Client: The target is a DUF427 domain-containing protein from Stappiaceae: MTATALQAFNDAIRNPGNPDHLMVIKDVPRRIRIYHGATLIADSTSALRVLEIGKSFYDPVFYLPEADLKTGLVPVDRSTHCPIKGDASYVAVDGTEIGWVYRTPIPMADRLTAHYAFWPAKVRVVEGE
The starting antibody Fv, numbered sequentially along each chain, is: VH: EVQLVESGGGLIQPGGSLRLSCVVSGFNFKKYGMSWIRQAPGKGLEWVSVIIKDVLTLYADSVKGRFTISRDSSQNTLYLQMNSLRAEDTAVYYCARLVSLGNAWGQGTLVTVSS VL: DIQMTQSPSPLSASVGDRVTITCQASQDISGYLNWYQQKPGKAPKLLIHDATSLHAGVPSRFSGSGSGTDFTFTISSLQPEDIATYYCQQLLSYPLTFGGGTKVEIK

Modelled complex:
Amino acid sequence: MTATALQAFNDAIRNPGNPDHLMVIKDVPRRIRIYHGATLIADSTSALRVLEIGKSFYDPVFYLPEADLKTGLVPVDRSTHCPIKGDASYVAVDGTEIGWVYRTPIPMADRLTAHYAFWPAKVRVVEGE
Amino acid sequence: EVQLVESGGGLIQPGGSLRLSCVVSGFNFKKYGMSWIRQAPGKGLEWVSVIIKDVLTLYADSVKGRFTISRDSSQNTLYLQMNSLRAEDTAVYYCARLVSLGNAWGQGTLVTVSS
Amino acid sequence: DIQMTQSPSPLSASVGDRVTITCQASQDISGYLNWYQQKPGKAPKLLIHDATSLHAGVPSRFSGSGSGTDFTFTISSLQPEDIATYYCQQLLSYPLTFGGGTKVEIK
Repeated sequence: MTATALQAFNDAIRNPGNPDHLMVIKDVPRRIRIYHGATLIADSTSALRVLEIGKSFYDPVFYLPEADLKTGLVPVDRSTHCPIKGDASYVAVDGTEIGWVYRTPIPMADRLTAHYAFWPAKVRVVEGE
Repeated sequence: EVQLVESGGGLIQPGGSLRLSCVVSGFNFKKYGMSWIRQAPGKGLEWVSVIIKDVLTLYADSVKGRFTISRDSSQNTLYLQMNSLRAEDTAVYYCARLVSLGNAWGQGTLVTVSS
Repeated sequence: DIQMTQSPSPLSASVGDRVTITCQASQDISGYLNWYQQKPGKAPKLLIHDATSLHAGVPSRFSGSGSGTDFTFTISSLQPEDIATYYCQQLLSYPLTFGGGTKVEIK
């Protein structure tokens, strides 16, 4: 998929330092629940879905607002930087890192403020009622 | 069509308070960061404050502790509460959405702080 | 805080001239930079976003270039309606600082 194909999407955000790197943020119109084992981590009807394109084609990632978390998450002493989202902080449950959050994303990605995403290998995602 | 309309400016003495309003239409302003920017007469633009997702508020150092940004989504209105006003706060105040292709500014409201 | 140093200020030029305005950031901002035009009594109007991308409806005589710390805004052939003050703004991190502005006047 090329950058031209994504110009038809509202809310497309391009990395100005790498024109082949971009993302699209869409509202998810259905319920999303996130489980770690038997534990319900989050339950949201306000999730975002991020499609990100870079050197490779990334799978879409759900981002859930902090208000919809159902379990306390413990900060991990780790941070990473994304040039189109900003600095991510990482979080754990029961000593296992399960995901990340953008608490102060770069301004262009402000829709992701205080939204959590989760490692596919660490959680089970349930879509719908 | 995006529209932002500021109001609440006027003449106030130093130490006084004013509340600015910005009525927003044409987009779901809860989804985006909303900023206040000011411009003193004959001077450049200065970013003042932002509110994002009602969970993050940030301020320029020159106004921190004196100004409070807020919004009422049921009224589609952004506010700037300005307390302990000083002469250097005299400016036209703009509300704005600064997100990339959605960049939009109001026409501004003048605040004059003078004895 | 990221400081934005803009030059020249002011600038006089003739209709048809190529006009160049520069903006320097105090640290690497990648390409998170906007250019605005402001006419007296009016709100700023976005011309260029992401350093090089022309905003919808903006005439093609306007362009932007640069990345990192050094940015250039160009009017390829100055028109009478281009008399205005031009500002750069970084959008990498808060506070979202502006350059000091460049007032463009016709000789």

Consultant: All the structures and binding effects we discuss are computed predictions rather than measurements.

Client: What does the first step, VH G33P with VH V99D, do?

Consultant: It is predicted to weaken binding greatly, leaving no reliable pose. The backbone of VH G33 hydrogen-bonds to target D110, which VH V99 grazes. Proline lacks a backbone NH, and aspartate may repel D110, so either mutation could be responsible.

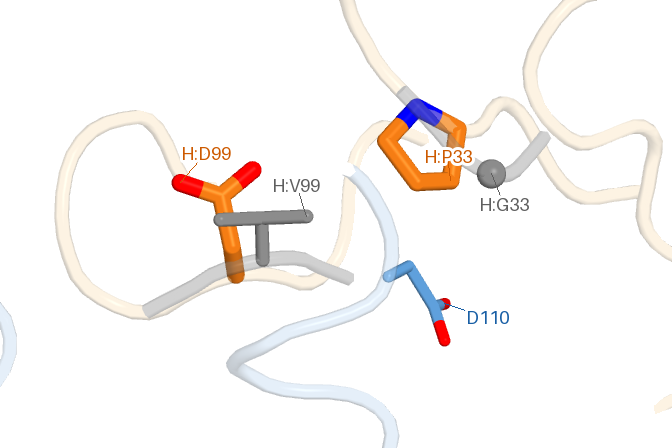
VH G33P and V99D near target D110, with old side chains gray, new ones orange and target residues blue. Only one of the repeated predictions is pictured each time, with dashes for its possible hydrogen bonds; the description keeps to bonds found in a majority of the models.

Client: What about VH V99N with VL Y32W?

Consultant: The modelled interaction gets stronger, making this the current lead. Where valine only brushes target M108, VH N99 rests against it and hydrogen-bonds to its backbone. VL W32 gives up tyrosine's bond to the target P83 backbone but adds I84 to its contacts with target P16, I106 and M108. The larger ring plausibly suits this nonpolar patch, though neither mutation is tested alone.

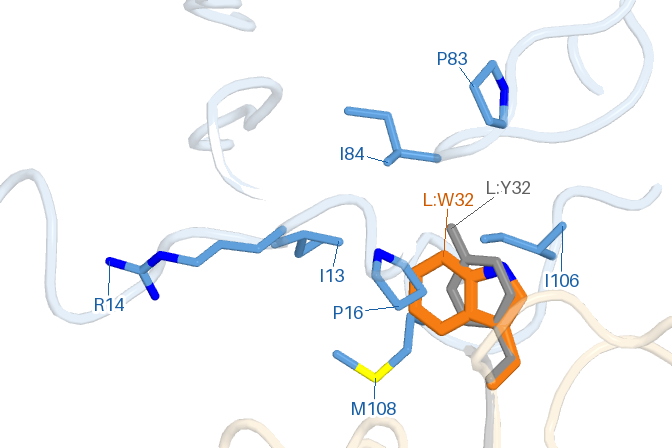
VL Y32W among target P16, P83, I84, I106 and M108.

Client: And VH G33D with VL S93L?

Consultant: That variant is far less likely to bind, by the model, and cannot be placed with confidence. Aspartate would put a negative charge where glycine bonds to the acidic target D110. VL S93 only skims target P107, and leucine's effect there is unclear.

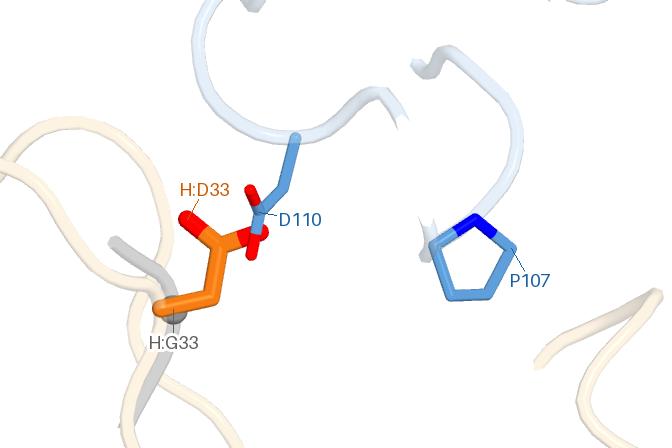
VH G33D overlaid on the earlier pose, with target P107 and D110.

Client: How do VL W32L and VL Y94R fare?

Consultant: They are predicted to weaken binding sharply, and no dependable pose emerges. Both remove aromatic rings: leucine probably covers less of the patch around target I106, while arginine puts a charge by the nonpolar target P107.

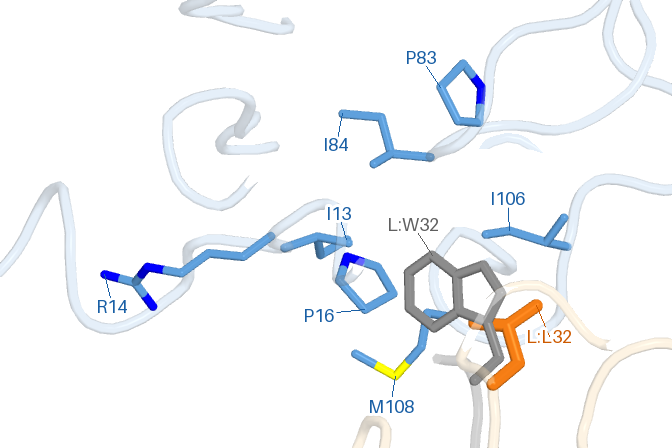
VL W32L overlaid on the earlier pose, with target P16, I84, I106 and M108.

Client: What comes of VH K53N with VL Y94W?

Consultant: This design is predicted to bind more tightly and becomes the current lead. VH K53 lies against target R111 and H115, whereas asparagine hydrogen-bonds to the target T113 backbone and may relieve repulsion from R111. VL W94 keeps the contact with target P107, and VL L91 now reaches target M108. Either mutation, or both, could supply the gain.

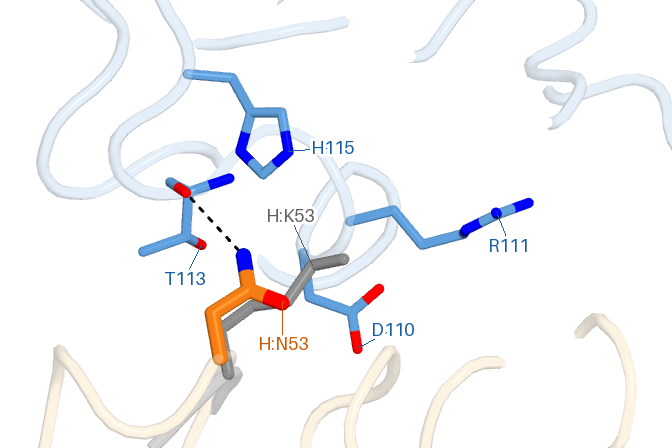
VH K53N beside target R111, T113 and H115.

Client: And VH I52K with VL L96M?

Consultant: The modelled interaction gets much weaker. VH I52 touches target D110 and T113, but lysine keeps only T113, forming no salt bridge. VH N99 also loses its bond to the target M108 backbone, and VH L56 loses target T104. VL M96 still meets target P107, so I suspect lysine unsettles its neighbours.

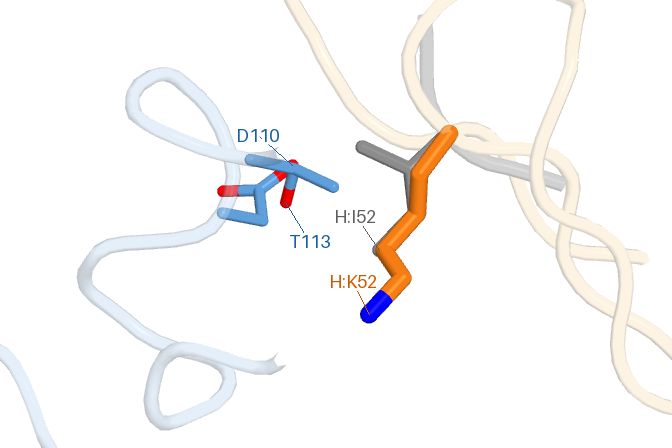
VH I52K beside target D110 and T113.

Client: What happens with VH L56Y and VH L101G?

Consultant: They are predicted to weaken binding. Tyrosine trades target T104 for A114 and a hydrogen bond to E66, while glycine gives up leucine's packing against target D11 and I13. The VH K31 salt bridge to target D27 and the VH G33 bond to target D110 also go. New contacts from VH N28 and K31 apparently cannot compensate.

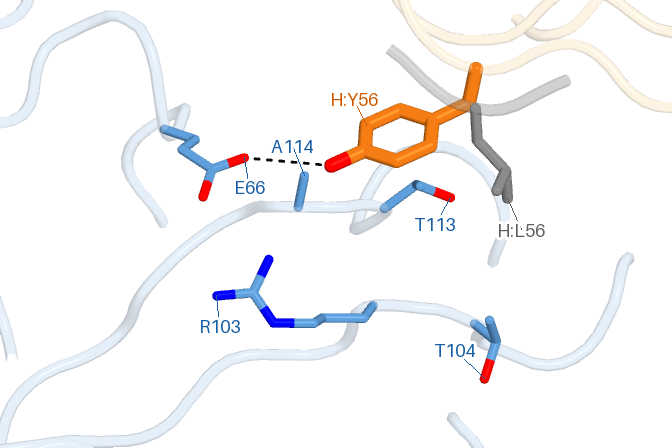
VH L56Y with target E66, T104, T113 and A114.

Client: How about VH N99D with VL S30L?

Consultant: By the model, this variant is much less likely to bind. VH N99 hydrogen-bonds to target D110 and the M108 backbone; the similarly sized aspartate loses both bonds and sets a like charge beside D110. VL L30 also forfeits serine's bond to the target G17 backbone, which may add to the cost.

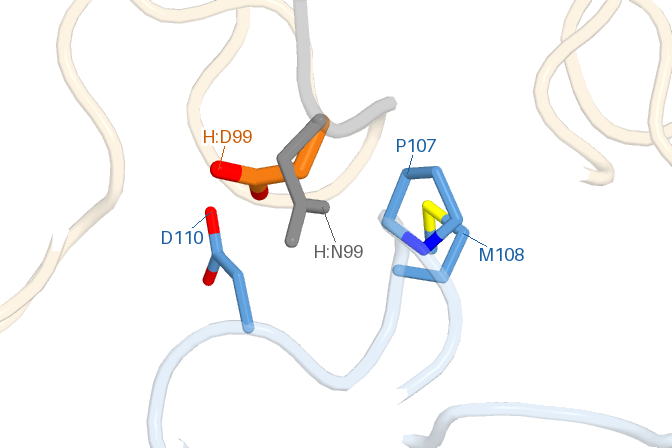
VH N99D near target P107, M108 and D110.

Client: What do VH K31R and VH Y32W do?

Consultant: Together they are predicted to strengthen binding, and both join the current lead. Arginine keeps the salt bridge to target D27, adds a hydrogen bond to the S46 backbone and rests against L48, without lysine's close approach to the positive R111. VH W32 contacts target R111 as tyrosine does. The contacts point to arginine, but the step doesn't isolate it.

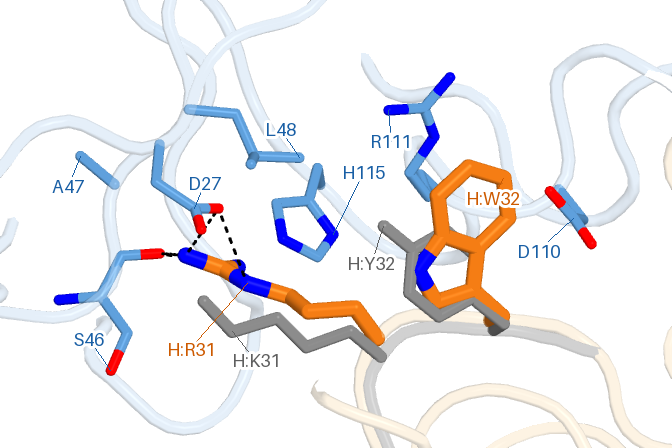
VH K31R and Y32W with target D27, S46, L48 and R111.

Client: And VH L101M with VL W32F?

Consultant: The variant is predicted to bind more weakly. Phenylalanine retains target P16 and I106 but misses I13, I84 and M108, which tryptophan reaches in the current lead. VH M101 keeps target D11 and swaps I13 for M108. Reduced nonpolar coverage is a likely cause.

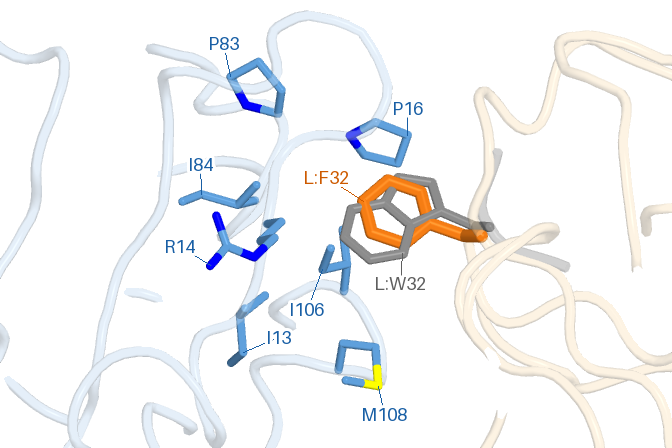
VL W32F among target I13, P16, I84, I106 and M108.

Client: What about VH L101E with VL W94M?

Consultant: The modelled interaction becomes far weaker, with no trustworthy pose. Glutamate would bring a negative charge to where leucine touches target D11 and I13, and methionine removes the ring lying against target P107. Both could hurt.

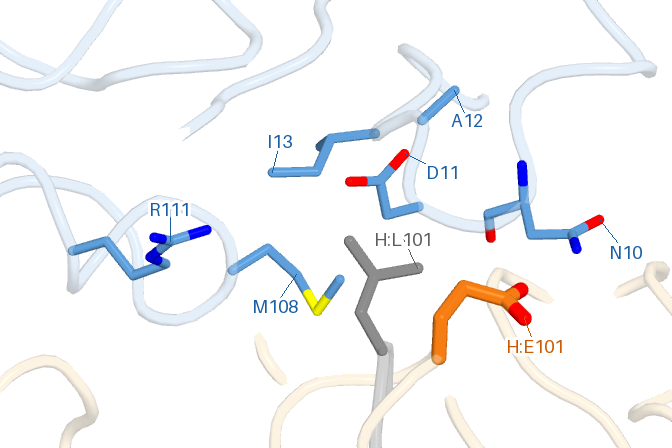
VH L101E near target D11, I13 and M108.

Client: How does VH R31H with VH S100N compare?

Consultant: It is predicted to weaken binding. Histidine touches target L48 and R111 but loses the D27 salt bridge and S46 backbone bond, probably because it is shorter and mostly uncharged. VH N100 contacts target M108 just as serine does.

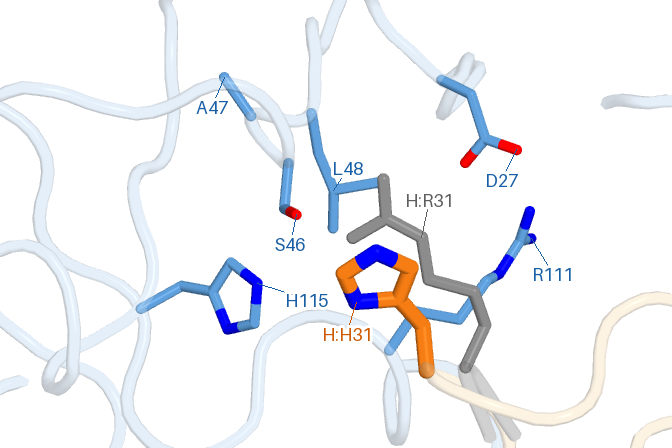
VH R31H with target D27, S46, L48 and R111.

Client: And VH N53L with VL W94F?

Consultant: Binding becomes far less likely, by the model, and the pose is too uncertain to read. Leucine's side chain cannot make asparagine's bond to the target T113 backbone, and phenylalanine offers target P107 a smaller ring, though these remain inferences.

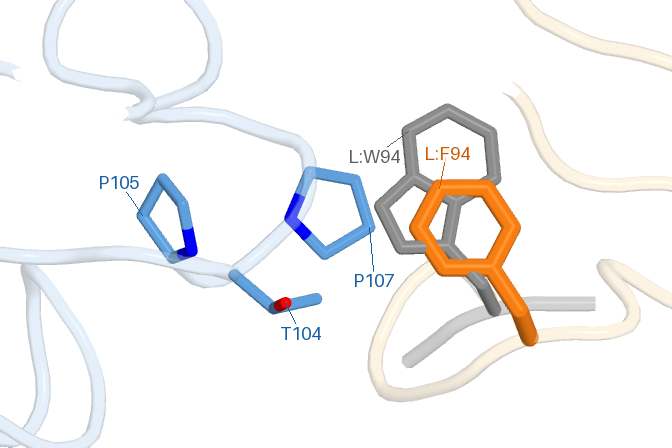
VL W94F overlaid on the earlier pose, with target T104, P105 and P107.

Client: What follows from VH N53F and VH L56R?

Consultant: The modelled interaction gets weaker. Phenylalanine lies against target R111, T113 and H115, which seemingly doesn't replace the lost T113 backbone bond. VH R56 keeps leucine's contacts with target T104 and T113, but adds a charge.

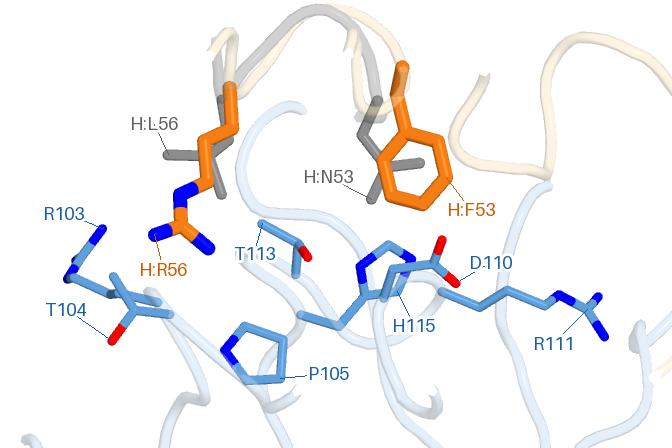
VH N53F and L56R with target T104, R111, T113 and H115.

Client: And VH N53R with VL W32Y?

Consultant: This pair is predicted to weaken binding. Arginine bonds to the backbone of target R111 instead of T113. Tyrosine regains the target P83 backbone bond but sheds I13, I84 and M108. Elsewhere, VH R31 loses target S46 and L48, and VH V55 loses target A114, so the cost may be spread out.

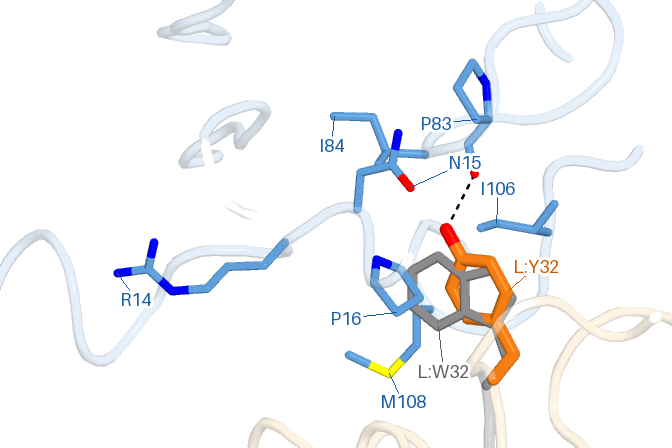
VL W32Y among target P16, P83, I84, I106 and M108.

Client: What about VH G33R with VH L56V?

Consultant: That design is predicted to bind much more weakly and has no convincing pose. Arginine might attract target D110, yet it fares like proline and aspartate, suggesting that only glycine fits there. Each comes with a second mutation, however, and here valine may fall short of target T104 and T113.

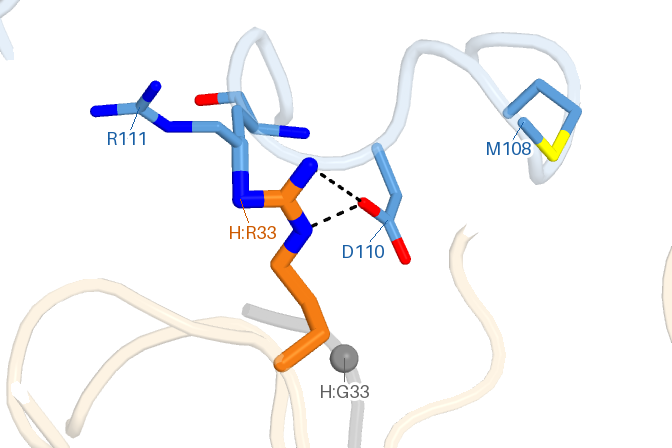
VH G33R near target M108, D110 and R111.

Client: How do VH R31T and VH L101E fare?

Consultant: They are predicted to weaken binding greatly. Threonine hydrogen-bonds to target D27 and R111 but gives up the salt bridge and the S46 bond. Glutamate loses target I13 and sits against the acidic D11, probably unfavorably. The VH G33 bond to target D110 disappears too.

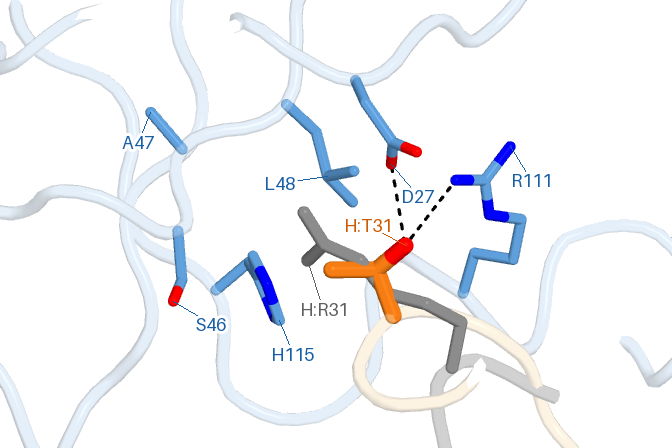
VH R31T with target D27, S46, L48 and R111.

Client: Which design is best overall?

Consultant: The current lead, carrying VH K31R, Y32W, K53N and V99N with VL Y32W and Y94W. It is predicted to bind far more tightly than the start, with a confidently modelled interface.

Its sequence is: VH: EVQLVESGGGLIQPGGSLRLSCVVSGFNFKRWGMSWIRQAPGKGLEWVSVIINDVLTLYADSVKGRFTISRDSSQNTLYLQMNSLRAEDTAVYYCARLNSLGNAWGQGTLVTVSS VL: DIQMTQSPSPLSASVGDRVTITCQASQDISGWLNWYQQKPGKAPKLLIHDATSLHAGVPSRFSGSGSGTDFTFTISSLQPEDIATYYCQQLLSWPLTFGGGTKVEIK

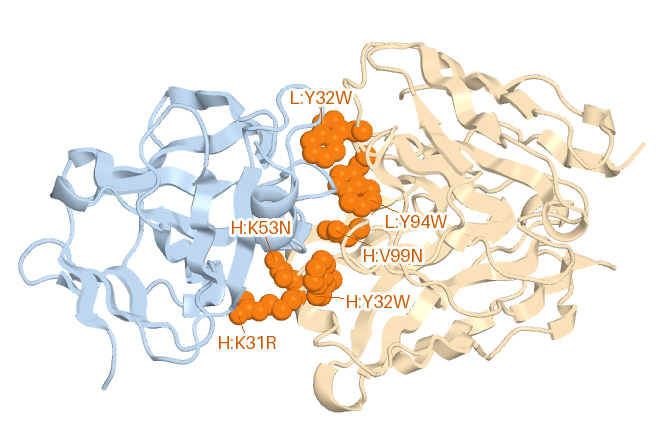
The whole final complex, with the target pale blue, the binder pale orange and mutated side chains as orange spheres.

Client: So what does this target want from a binder?

Consultant: Mutations come in pairs, so individual preferences are inferred. The predictions favor broad aromatic rings on the target's nonpolar loops: tryptophan at VL 32 over I13, P16, I84, I106 and M108, and at VL 94 against P107.

They also favor well-placed polar groups: arginine at VH 31 for target D27 and S46, asparagine at VH 53 for the target T113 backbone, asparagine at VH 99 for target M108 and D110, and glycine at VH 33 for its backbone bond to D110. Around these, VH W32, I52, L56 and L101 supply packing.

They argue against any side chain at VH 33, acidic residues near target D110 or D11, lysine at VH 52, and smaller replacements for either VL tryptophan.